# An antibody Fv against a Tox-REase-5 domain-containing protein

A single tryptophan marks the site, sitting at the end of a loop rich in serine and threonine, just before a helix begins. That loop, the helix and the end of a second helix formed the surface addressed here on a Tox-REase-5 domain-containing protein from Gordonia bronchialis. All structures and binding changes below were computed, and none was observed in an experiment.

The target sequence, possibly one domain of the protein: MIAIGAARFDGRAPDGVLVSTFSGYDPKVTSAGTFTLSWPGTGEMVQRAQTQIRATSDPIRWVFDGKRAADAAVALLRSEGITGIQVVHVPA

The starting antibody Fv: VH: EVQLLESGGGLVQPGGSLRLSCAASGFTFSSYEMSWVRQAPGKGLEWVSAIDDDGDYTYYADSVKGRFTISRDNSKNTLYLQMNSLRAEDTAVYYCVKDLSVIGASDDEYSASWGRGTTVTVSS VL: QSVLTQPPSVSEAPGQRVTIACSGSSSNIGVHSPSWYQQLPGKAPTLLIYYSNKRPSGVSDRFSGSKSGTSASLAISGLQSEDEADYYCAAPALKTDAFVFGGGTKVTVL

Predicted complex (target, then binder):
């Protein structure tokens, strides 16, 4: 756990990038490829992204163990106009 | 084109039950979150409930938790709202809504569609 | 009272511009881009604006939206009699109700 102001990260990768990890999010992605707005986790991800981007200019990576969730997260951040977070899928 | 047709409204006494249905066509029903939104006479819109695309996750407004149950049958392209322990303040037009406010970057055009509504009146 | 606050009514002459404010909080409009719905008399609501400022196909460019902080605004330019309707802002929320509406604003064309 790394704290920078209000922002929280799970750690740093060997390349120095600040990392947050997300496990088991695929079930929350619809067949249309989106997170639902009724699920509180959707808004929580957006708020976390906003807080992280505001707190540091360091590179940020979001790591998903599910590809559907990773793709939906890219779309979510884009739709909210959030840039500066790299989203990657790393199978468990 | 998307079509949503609500039915099952009517007059019921306080404490009673009703089951609303919404028949859907013109889109792949099983791919989208569905919602119920209600509007009391002369009042504004109030979100009631939502259900994800395969029915595994359901969500409710505090005002209806424990009394209302949302469900869907994707083989019949039908959304349901079971309403129990009805109160006078549940009197409203109930709208079936496709994809109420989905942030979905995969579609070229985002469009939320509403049915015409079905009226529920809870009165002694 | 509604979670999102709108003026109950606004009015202007034909051809003029009207704006409708929508005040939210850090738990709704502060997190998510708002949407706007138009409800013509006796009709179901229809989507007017999504992602704060985007219009679905078929919605006139006389309608525009914006967001600043925890507030949203809808503007209608070149006001026409067919714009007489109720207008609702809406947003997802982090509180117990996952989606919230404003109280609605009645637009009257003088």
């Amino acid at each position: 756990m790394i704290a920078i102001g209000a922002a929280r990260f799970d750690g740093r990768a060997p390349d120095g990038v600040l990392v947050s990890t997300f496990s088991g999010y695929d079930p929350k992605v619809t067949s249309a490829g989106t997170f639902t707005l009724s699920w509180p986790g959707t808004g929580e991800m957006v708020q976390r992204a906003q807080t992280q981007i505001r707190a540091t200019s360091d590179p940020i990576r979001w790591v998903f163990d599910g590809k559907r969730a990773a793709d939906a997260a890219v779309a979510l951040l884009r739709s909210e106009g959030i840039t500066g977070i790299q989203v990657v899928h790393v199978p468990a | 084109e998307v079509q949503l047709l609500e039915s099952g409204g009517g007059l019921v006494q306080p404490g009673g039950s009703l089951r609303l249905s919404c028949a859907a066509s013109g889109f792949t029903f099983s791919s989208y979150e569905m919602s119920w939104v209600r509007q009391a006479p002369g009042k504004g819109l109030e979100w009631v409930s939502a259900i994800d695309d395969d029915g595994d996750y359901t969500y409710y407004a505090d005002s209806v938790k424990g009394r209302f149950t949302i469900s869907r049958d994707n083989s019949k392209n039908t959304l349901y709202l079971q309403m129990n322990s009805l109160r006078a303040e549940d009197t409203a037009v109930y709208y079936c809504v496709k994809d109420l406010s989905v942030i979905g970057a995969s579609d070229d055009e985002y469009s939320a569609s509403w049915g015409r509504g079905t009226t529920v009146t809870v009165s002694s | 009272q509604s979670v999102l606050t709108q003026p109950p009514s606004v009015s202007e002459a034909p051809g003029q511009r009207v704006t409708i404010a929508c005040s939210g909080s850090s738990s709704n409009i502060g997190v998510h881009s708002p949407s706007w719905y138009q409800q013509l008399p006796g009709k179901a609501p229809t989507l007017l604006i999504y992602y704060s400022n985007k219009r679905p196909s078929g919605v006139s460019d006389r309608f525009s939206g914006s967001k600043s902080g925890t507030s949203a605004s809808l503007a209608i330019s070149g006001l026409q009699s067919e714009d007489e309707a109720d207008y609702y802002c809406a947003a997802p929320a982090l509180k117990t109700d996952a989606f919230v509406f404003g109280g609605g604003t009645k637009v009257t064309v003088l």

Binder residues are labelled HC (heavy chain) or LC (light chain) and numbered sequentially along each chain. At the start, the HC lay along the target loop from Thr30 to Trp39 and reached the helix bearing Leu76 and Ser79, while the LC met Gly43 to Gln50, Ser79, Glu80 and part of the loop. Each design was made from, and compared with, the best so far, called the baseline.

## CDR-H2, CDR-L3 and the loops near target Arg78

The first design changed HC tyrosine 57 to arginine, and all told it was predicted to bind more weakly. The tyrosine, in CDR-H2, had packed against target Lys28. Arginine would bring a positive charge to that lysine, but the variant could not be placed with confidence, so the cause remained uncertain. The edit was dropped.

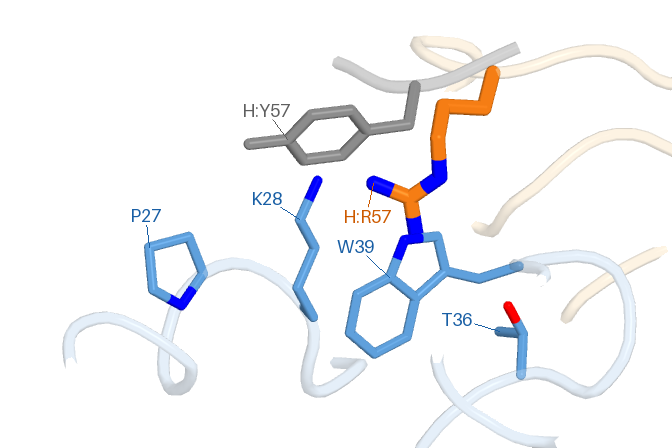
HC tyrosine 57 to arginine near target Lys28 and Trp39, with the old side chain gray, the new one orange and target residues blue. Throughout, dashed lines are the polar contacts of just the one model drawn; some don't hold up in repeat predictions, and the text doesn't count them.

The next design combined HC alanine 105 to lysine with LC tyrosine 51 to glutamate. Next to the baseline, it bound better in the model. The alanine had only grazed target Arg78, whereas the lysine packed on target Gly33. The glutamate kept the tyrosine's contact with target Ser79 and added negative charge near Arg78, possibly offsetting LC Lys54, which now lay close to that arginine. Neither edit could be credited alone, and both were carried forward.

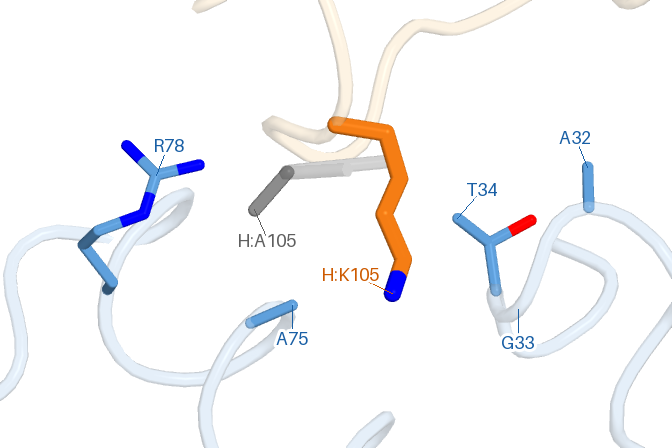
HC alanine 105 to lysine, with target Gly33, Thr34 and Arg78.

With the edit LC proline 92 to tyrosine, predicted affinity fell. Both residues packed on target Leu37 from CDR-L3, but LC Val31 lost its packing on target Gly43 and Gln47, and LC His32 also left Gly43. The large ring may have pushed neighbouring CDR-L1 away from the helix. Proline stayed.

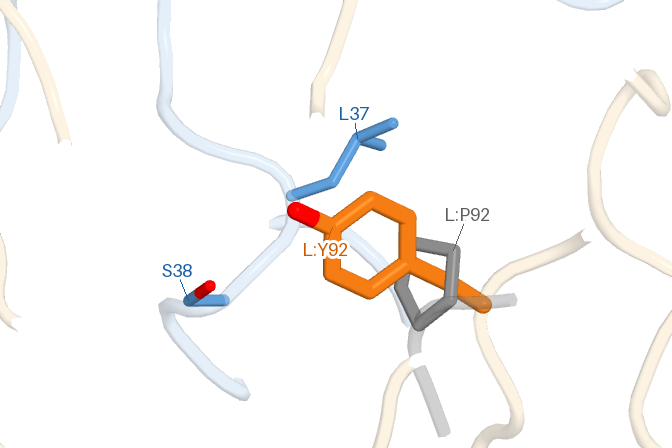
LC proline 92 to tyrosine beside target Leu37 and Ser38.

The complex carrying HC glycine 104 to serine was computed to be tighter than the baseline. Glycine had hydrogen-bonded to target Arg78 through its backbone. Serine kept that bond and added another through its hydroxyl, a good partner for arginine, which probably outweighed the loss of LC His32 packing on target Gly43. This design became the baseline.

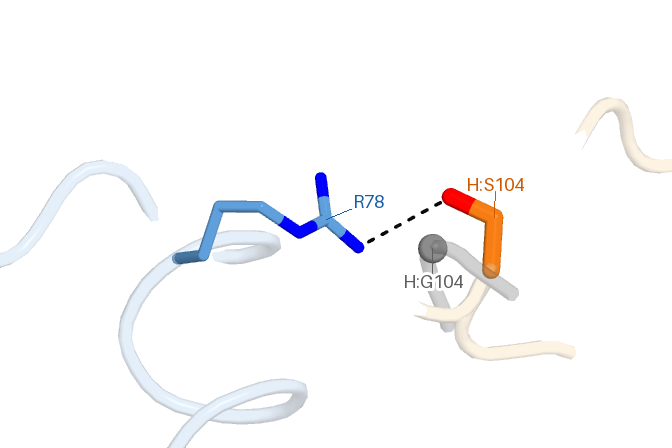
HC glycine 104 to serine beside target Arg78.

## Target Glu80 and the loop from Thr30 to Trp39

LC serine 33 to tyrosine was paired with LC leucine 94 to methionine, and overall the variant was predicted to bind far more weakly. The serine had hydrogen-bonded to target Glu80 and the backbone of Ser79, while the leucine had packed on target Pro40, Gly43 and Gln47. A tyrosine could hardly reproduce such short-range bonds, but no reliable pose emerged to show what either edit did. Both were discarded.

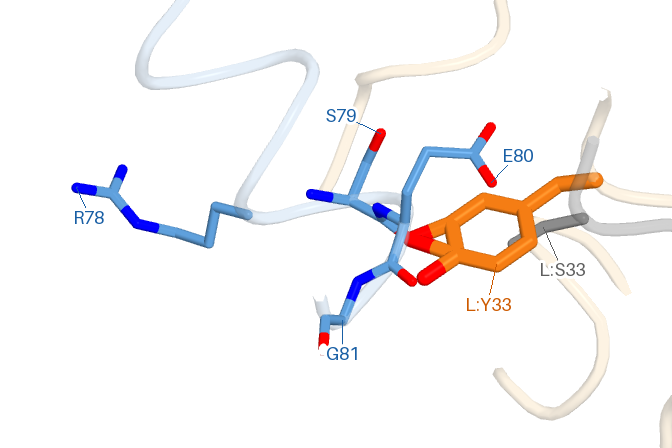
LC serine 33 to tyrosine near target Ser79 and Glu80.

Another design made three edits: HC tyrosine 32 to leucine, HC glutamate 33 to aspartate and LC proline 92 to serine. Against the baseline, its modelled binding was much worse. The leucine and serine only brushed target Ala32 and Leu37, respectively, where their predecessors had packed. The shorter aspartate hydrogen-bonded to target Thr36 but gave up the glutamate's packing there and its bond to Ser38. New packing of LC His32 on target Glu80 apparently could not offset this looser fit, and the baseline stood.

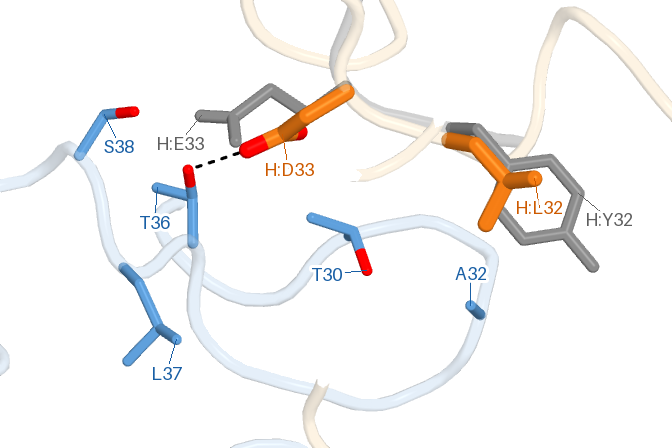
HC glutamate 33 to aspartate and HC tyrosine 32 to leucine, with target Ala32, Thr36 and Ser38.

When HC serine 31 to aspartate, HC serine 101 to proline and HC serine 104 to glycine went in together, expected affinity fell steeply. HC Ser31 had contacted target Ser31 and Ala32, HC Ser101 had packed on target Leu37 and bonded to Ser38, and HC Ser104 had bonded to target Arg78. Proline and glycine lack the hydroxyl that offers such bonds, although without a trustworthy pose the loss could not be apportioned. The serines were retained.

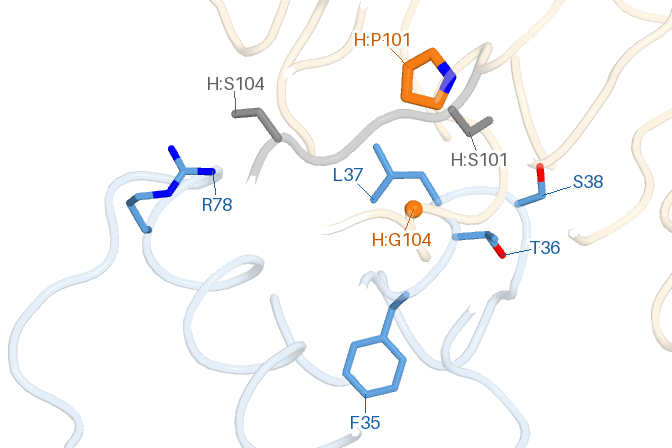
HC serine 104 to glycine and HC serine 101 to proline, laid onto the earlier design's pose near target Leu37, Ser38 and Arg78.

The complex with HC aspartate 53 to tryptophan and LC valine 31 to asparagine was predicted to be far less tight than the baseline. The aspartate had packed on target Thr30 and hydrogen-bonded to both the side chain and backbone of target Ser31, a role for which a bulky indole is poorly equipped. The valine had packed on target Gly43, Val46 and Gln47. The variant's pose was too uncertain to interpret, and neither edit was kept.

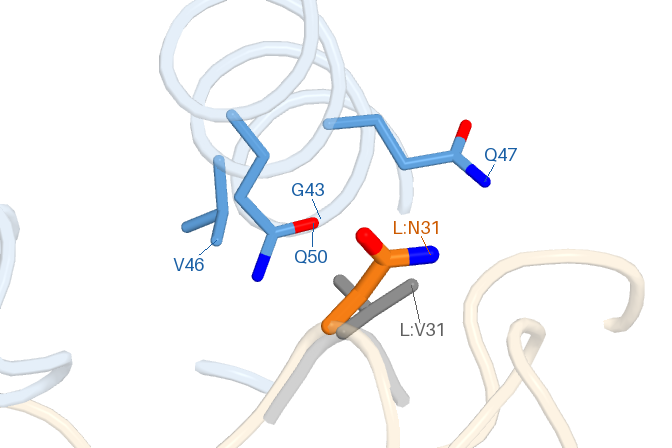
LC valine 31 to asparagine, laid onto the earlier design's pose beside target Gly43, Val46, Gln47 and Gln50.

## CDR-H3 and CDR-L1 against the helices

The design with HC isoleucine 103 to serine was, on balance, computed to bind more weakly. From CDR-H3, the isoleucine had packed between the target's loop (Thr34, Phe35, Leu37) and helix (Ala75, Leu76). Serine made only glancing contacts in this largely nonpolar hollow, suggesting that it was too small and polar to fill it. Isoleucine stayed.

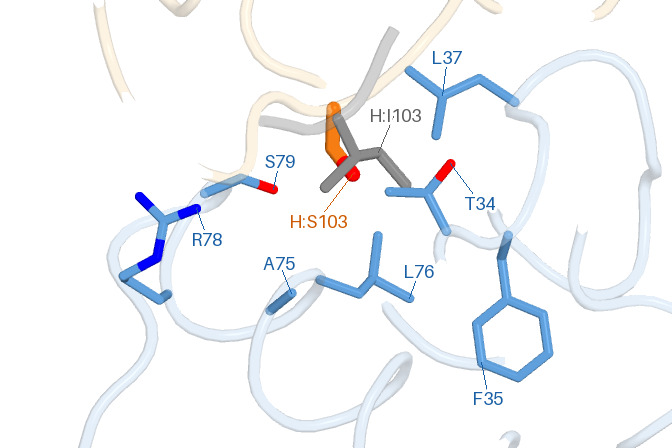
HC isoleucine 103 to serine among target Phe35, Leu37, Ala75 and Leu76.

LC valine 31 to asparagine was then combined with LC glutamate 51 to leucine. Compared with the baseline, the pair bound much worse in the model. Asparagine still packed on target Val46 and Gln47 and bonded to the helix backbone, but the backbone bonds from LC Gly30 and LC residue 31 to target Gln50 disappeared. Leucine kept the contact with target Ser79 but forfeited the salt bridge that the glutamate by now made with Arg78. HC Ser31 and Tyr32 also lost their packing on the target loop. Either edit could have been responsible, and both were dropped.

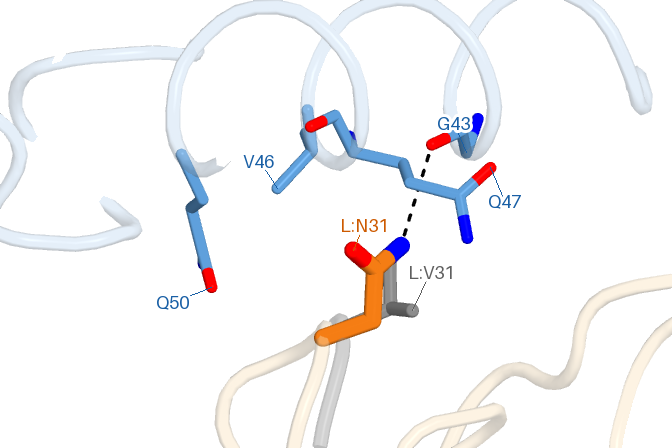
LC valine 31 to asparagine facing target Gly43, Val46, Gln47 and Gln50.

With HC isoleucine 103 to asparagine and HC serine 106 to tyrosine, predicted affinity dropped sharply. Asparagine packed on target Leu37 and bonded to Ser79 but abandoned the rest of the hollow. The serine had just skimmed target Arg78, and the tyrosine found no lasting contact. HC Ser31 and Tyr32 again lost their packing, and LC Val31 its bond to target Gln50. The result fitted a need for nonpolar bulk at HC 103, though the tyrosine may have contributed. The baseline was unchanged.

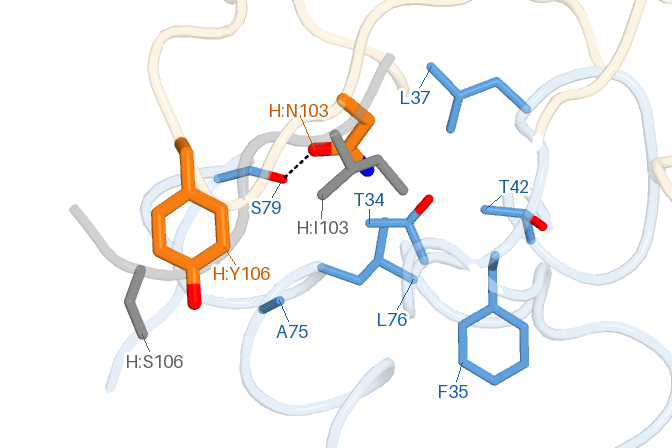
HC isoleucine 103 to asparagine and HC serine 106 to tyrosine, with target Leu37, Leu76 and Ser79.

The complex bearing LC valine 31 to tyrosine was modelled as far less tight than the baseline. Tyrosine packed on target Gln47 and Gln50 and kept the backbone bond to Gln50, but left Gly43 and Val46. LC Gly30 lost its own bond to Gln50, while HC Tyr59 gained packing on target Pro40. The ring was probably too large to nestle where glycine leaves a shallow dip in the helix. Valine remained.

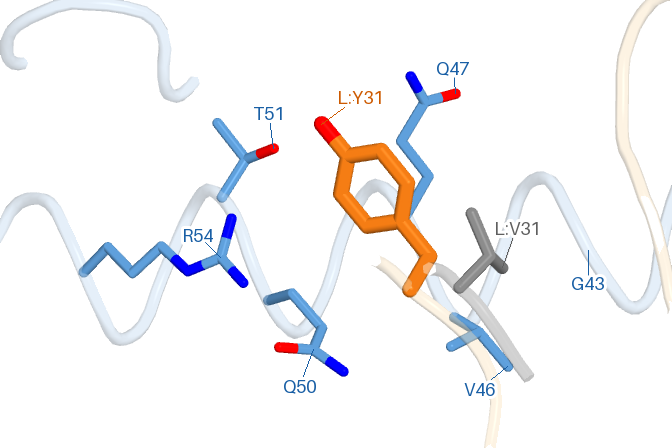
LC valine 31 to tyrosine along target Gly43, Val46, Gln47 and Gln50.

The following design brought together HC aspartate 107 to glycine, LC valine 31 to isoleucine and LC serine 52 to arginine. All told, it was predicted to bind more strongly. Isoleucine, branched and nonpolar like valine, preserved the packing on target Gly43 and Val46 and the bond to Gln50, though not the Gln47 contact. Arginine reached the backbone of target Ser79 and Glu80, where serine had made no stable contact; the exposed carbonyls at a helix end suit a positive hydrogen-bond donor. Neither residue at HC 107 held a contact, and LC Leu94 shifted from target Gln47 to Glu44. The edits were adopted together, their separate shares unknown.

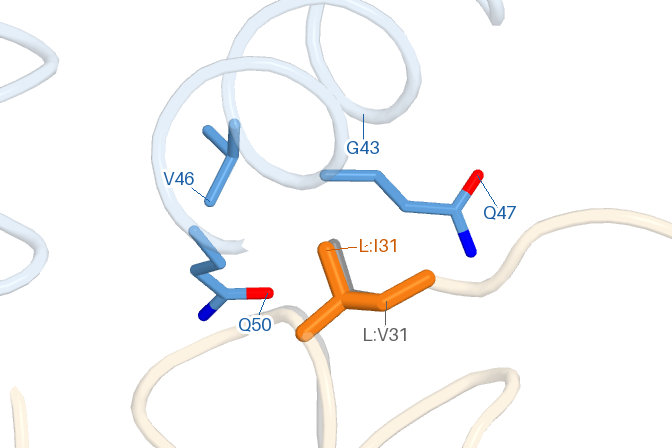
LC valine 31 to isoleucine beside target Gly43, Val46, Gln47 and Gln50.

## CDR-H1, CDR-H2 and the surroundings of target Leu37 and Arg78

Next to the baseline, the design with HC serine 30 to arginine was expected to bind about equally well. Old and new side chains alike only grazed target Ser31, so this CDR-H1 position seemed peripheral. LC Ser33 lost its bond to the backbone of target Ser79 at no evident cost. The edit was not kept.

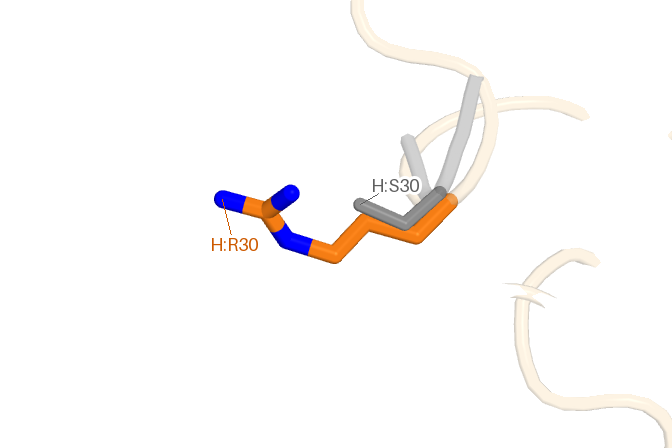
HC serine 30 to arginine, with no target residue close enough to be drawn.

When HC tyrosine 57 to arginine was made together with LC proline 92 to alanine, predicted affinity rose. Arginine packed on target Lys28 as tyrosine had, despite the like charges, and alanine preserved the packing on target Leu37. HC Lys105 lost contact with target Gly33. These contacts did not explain the gain. The arginine alone had fared worse earlier, which hinted at a role for the alanine, but the baseline had changed since then. Both edits were carried forward.

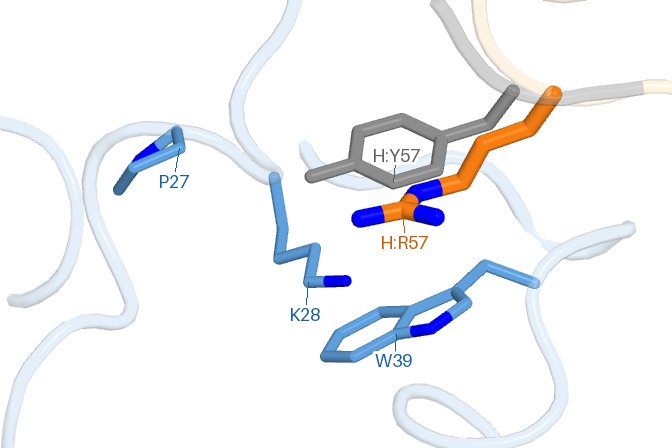
HC tyrosine 57 to arginine near target Pro27, Lys28 and Trp39.

The complex with HC serine 104 to glycine and LC glutamate 51 to tyrosine, both returns to starting residues, was computed to be much less tight than the baseline. Glycine lost the hydrogen bonds to target Arg78 and merely brushed Ala75, while tyrosine packed on target Ser79 without the salt bridge. HC Ile103 traded target Ala75 for Thr36, and LC Lys54 no longer lay near Arg78. Removing both partners of that arginine probably outweighed any relief from repulsion. The baseline stood.

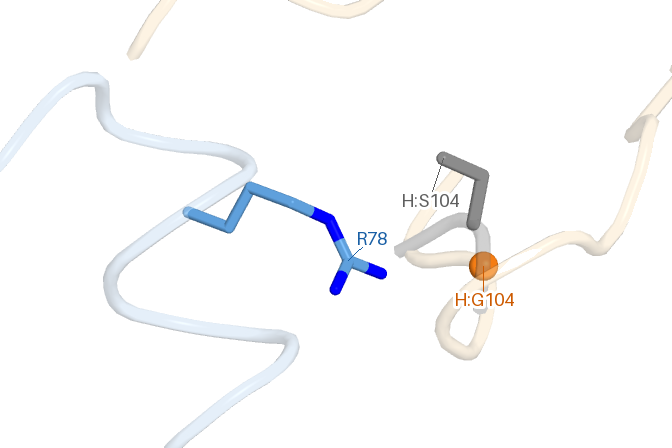
HC serine 104 to glycine beside target Arg78.

The design with HC serine 31 to threonine was, overall, predicted to bind no differently. The slightly larger threonine packed on target Ala32 as well as Ser31, but HC Tyr32 lost its contact with Ala32, while HC Lys105 regained target Gly33. The changes seemed to cancel, and serine stayed.

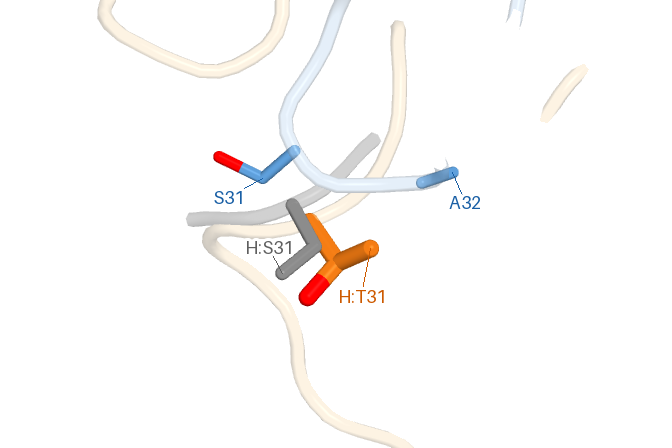
HC serine 31 to threonine beside target Ser31 and Ala32.

## The whole interface

The best design carried HC Arg57, Ser104, Lys105 and Gly107 with LC Ile31, Glu51, Arg52 and Ala92. It was predicted to bind far better than the starting Fv, and its interface was modelled with confidence.

Its sequence: VH: EVQLLESGGGLVQPGGSLRLSCAASGFTFSSYEMSWVRQAPGKGLEWVSAIDDDGDRTYYADSVKGRFTISRDNSKNTLYLQMNSLRAEDTAVYYCVKDLSVISKSGDEYSASWGRGTTVTVSS VL: QSVLTQPPSVSEAPGQRVTIACSGSSSNIGIHSPSWYQQLPGKAPTLLIYERNKRPSGVSDRFSGSKSGTSASLAISGLQSEDEADYYCAAAALKTDAFVFGGGTKVTVL

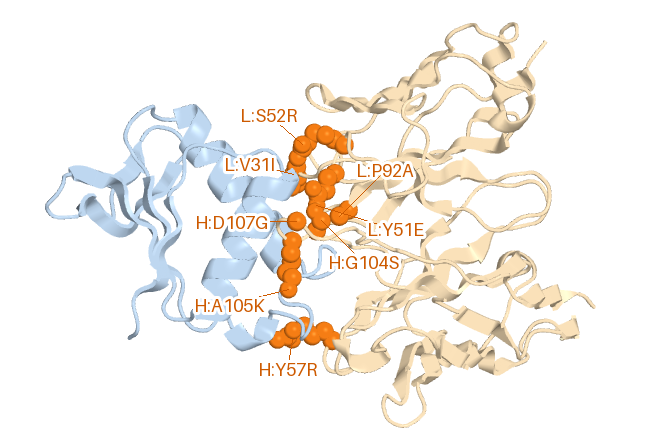
The final complex, with the target pale blue, the binder pale orange and side chains that differ from the start as orange spheres.

The predictions favored a branched nonpolar residue at HC 103, filling the hollow by target Leu37 and Leu76, and a small hydrogen-bonding serine at HC 104 for target Arg78. They also favored valine or isoleucine at LC 31, against the helix at Gly43 and Val46, and a compact proline or alanine at LC 92. On evidence from combined edits only, they favored an acid at LC 51 to pair with Arg78, a long donor at LC 52 for the helix end, and keeping the polar contacts of HC Glu33 and Asp53 with the target loop and of LC Ser33 with target Glu80.

HC 30 and HC 31 tolerated the single edits tried, while arginine at HC 57 depended on context. The predictions argued against tyrosine at LC 31 or LC 92, small or polar side chains at HC 103, and stripping target Arg78 of its partners.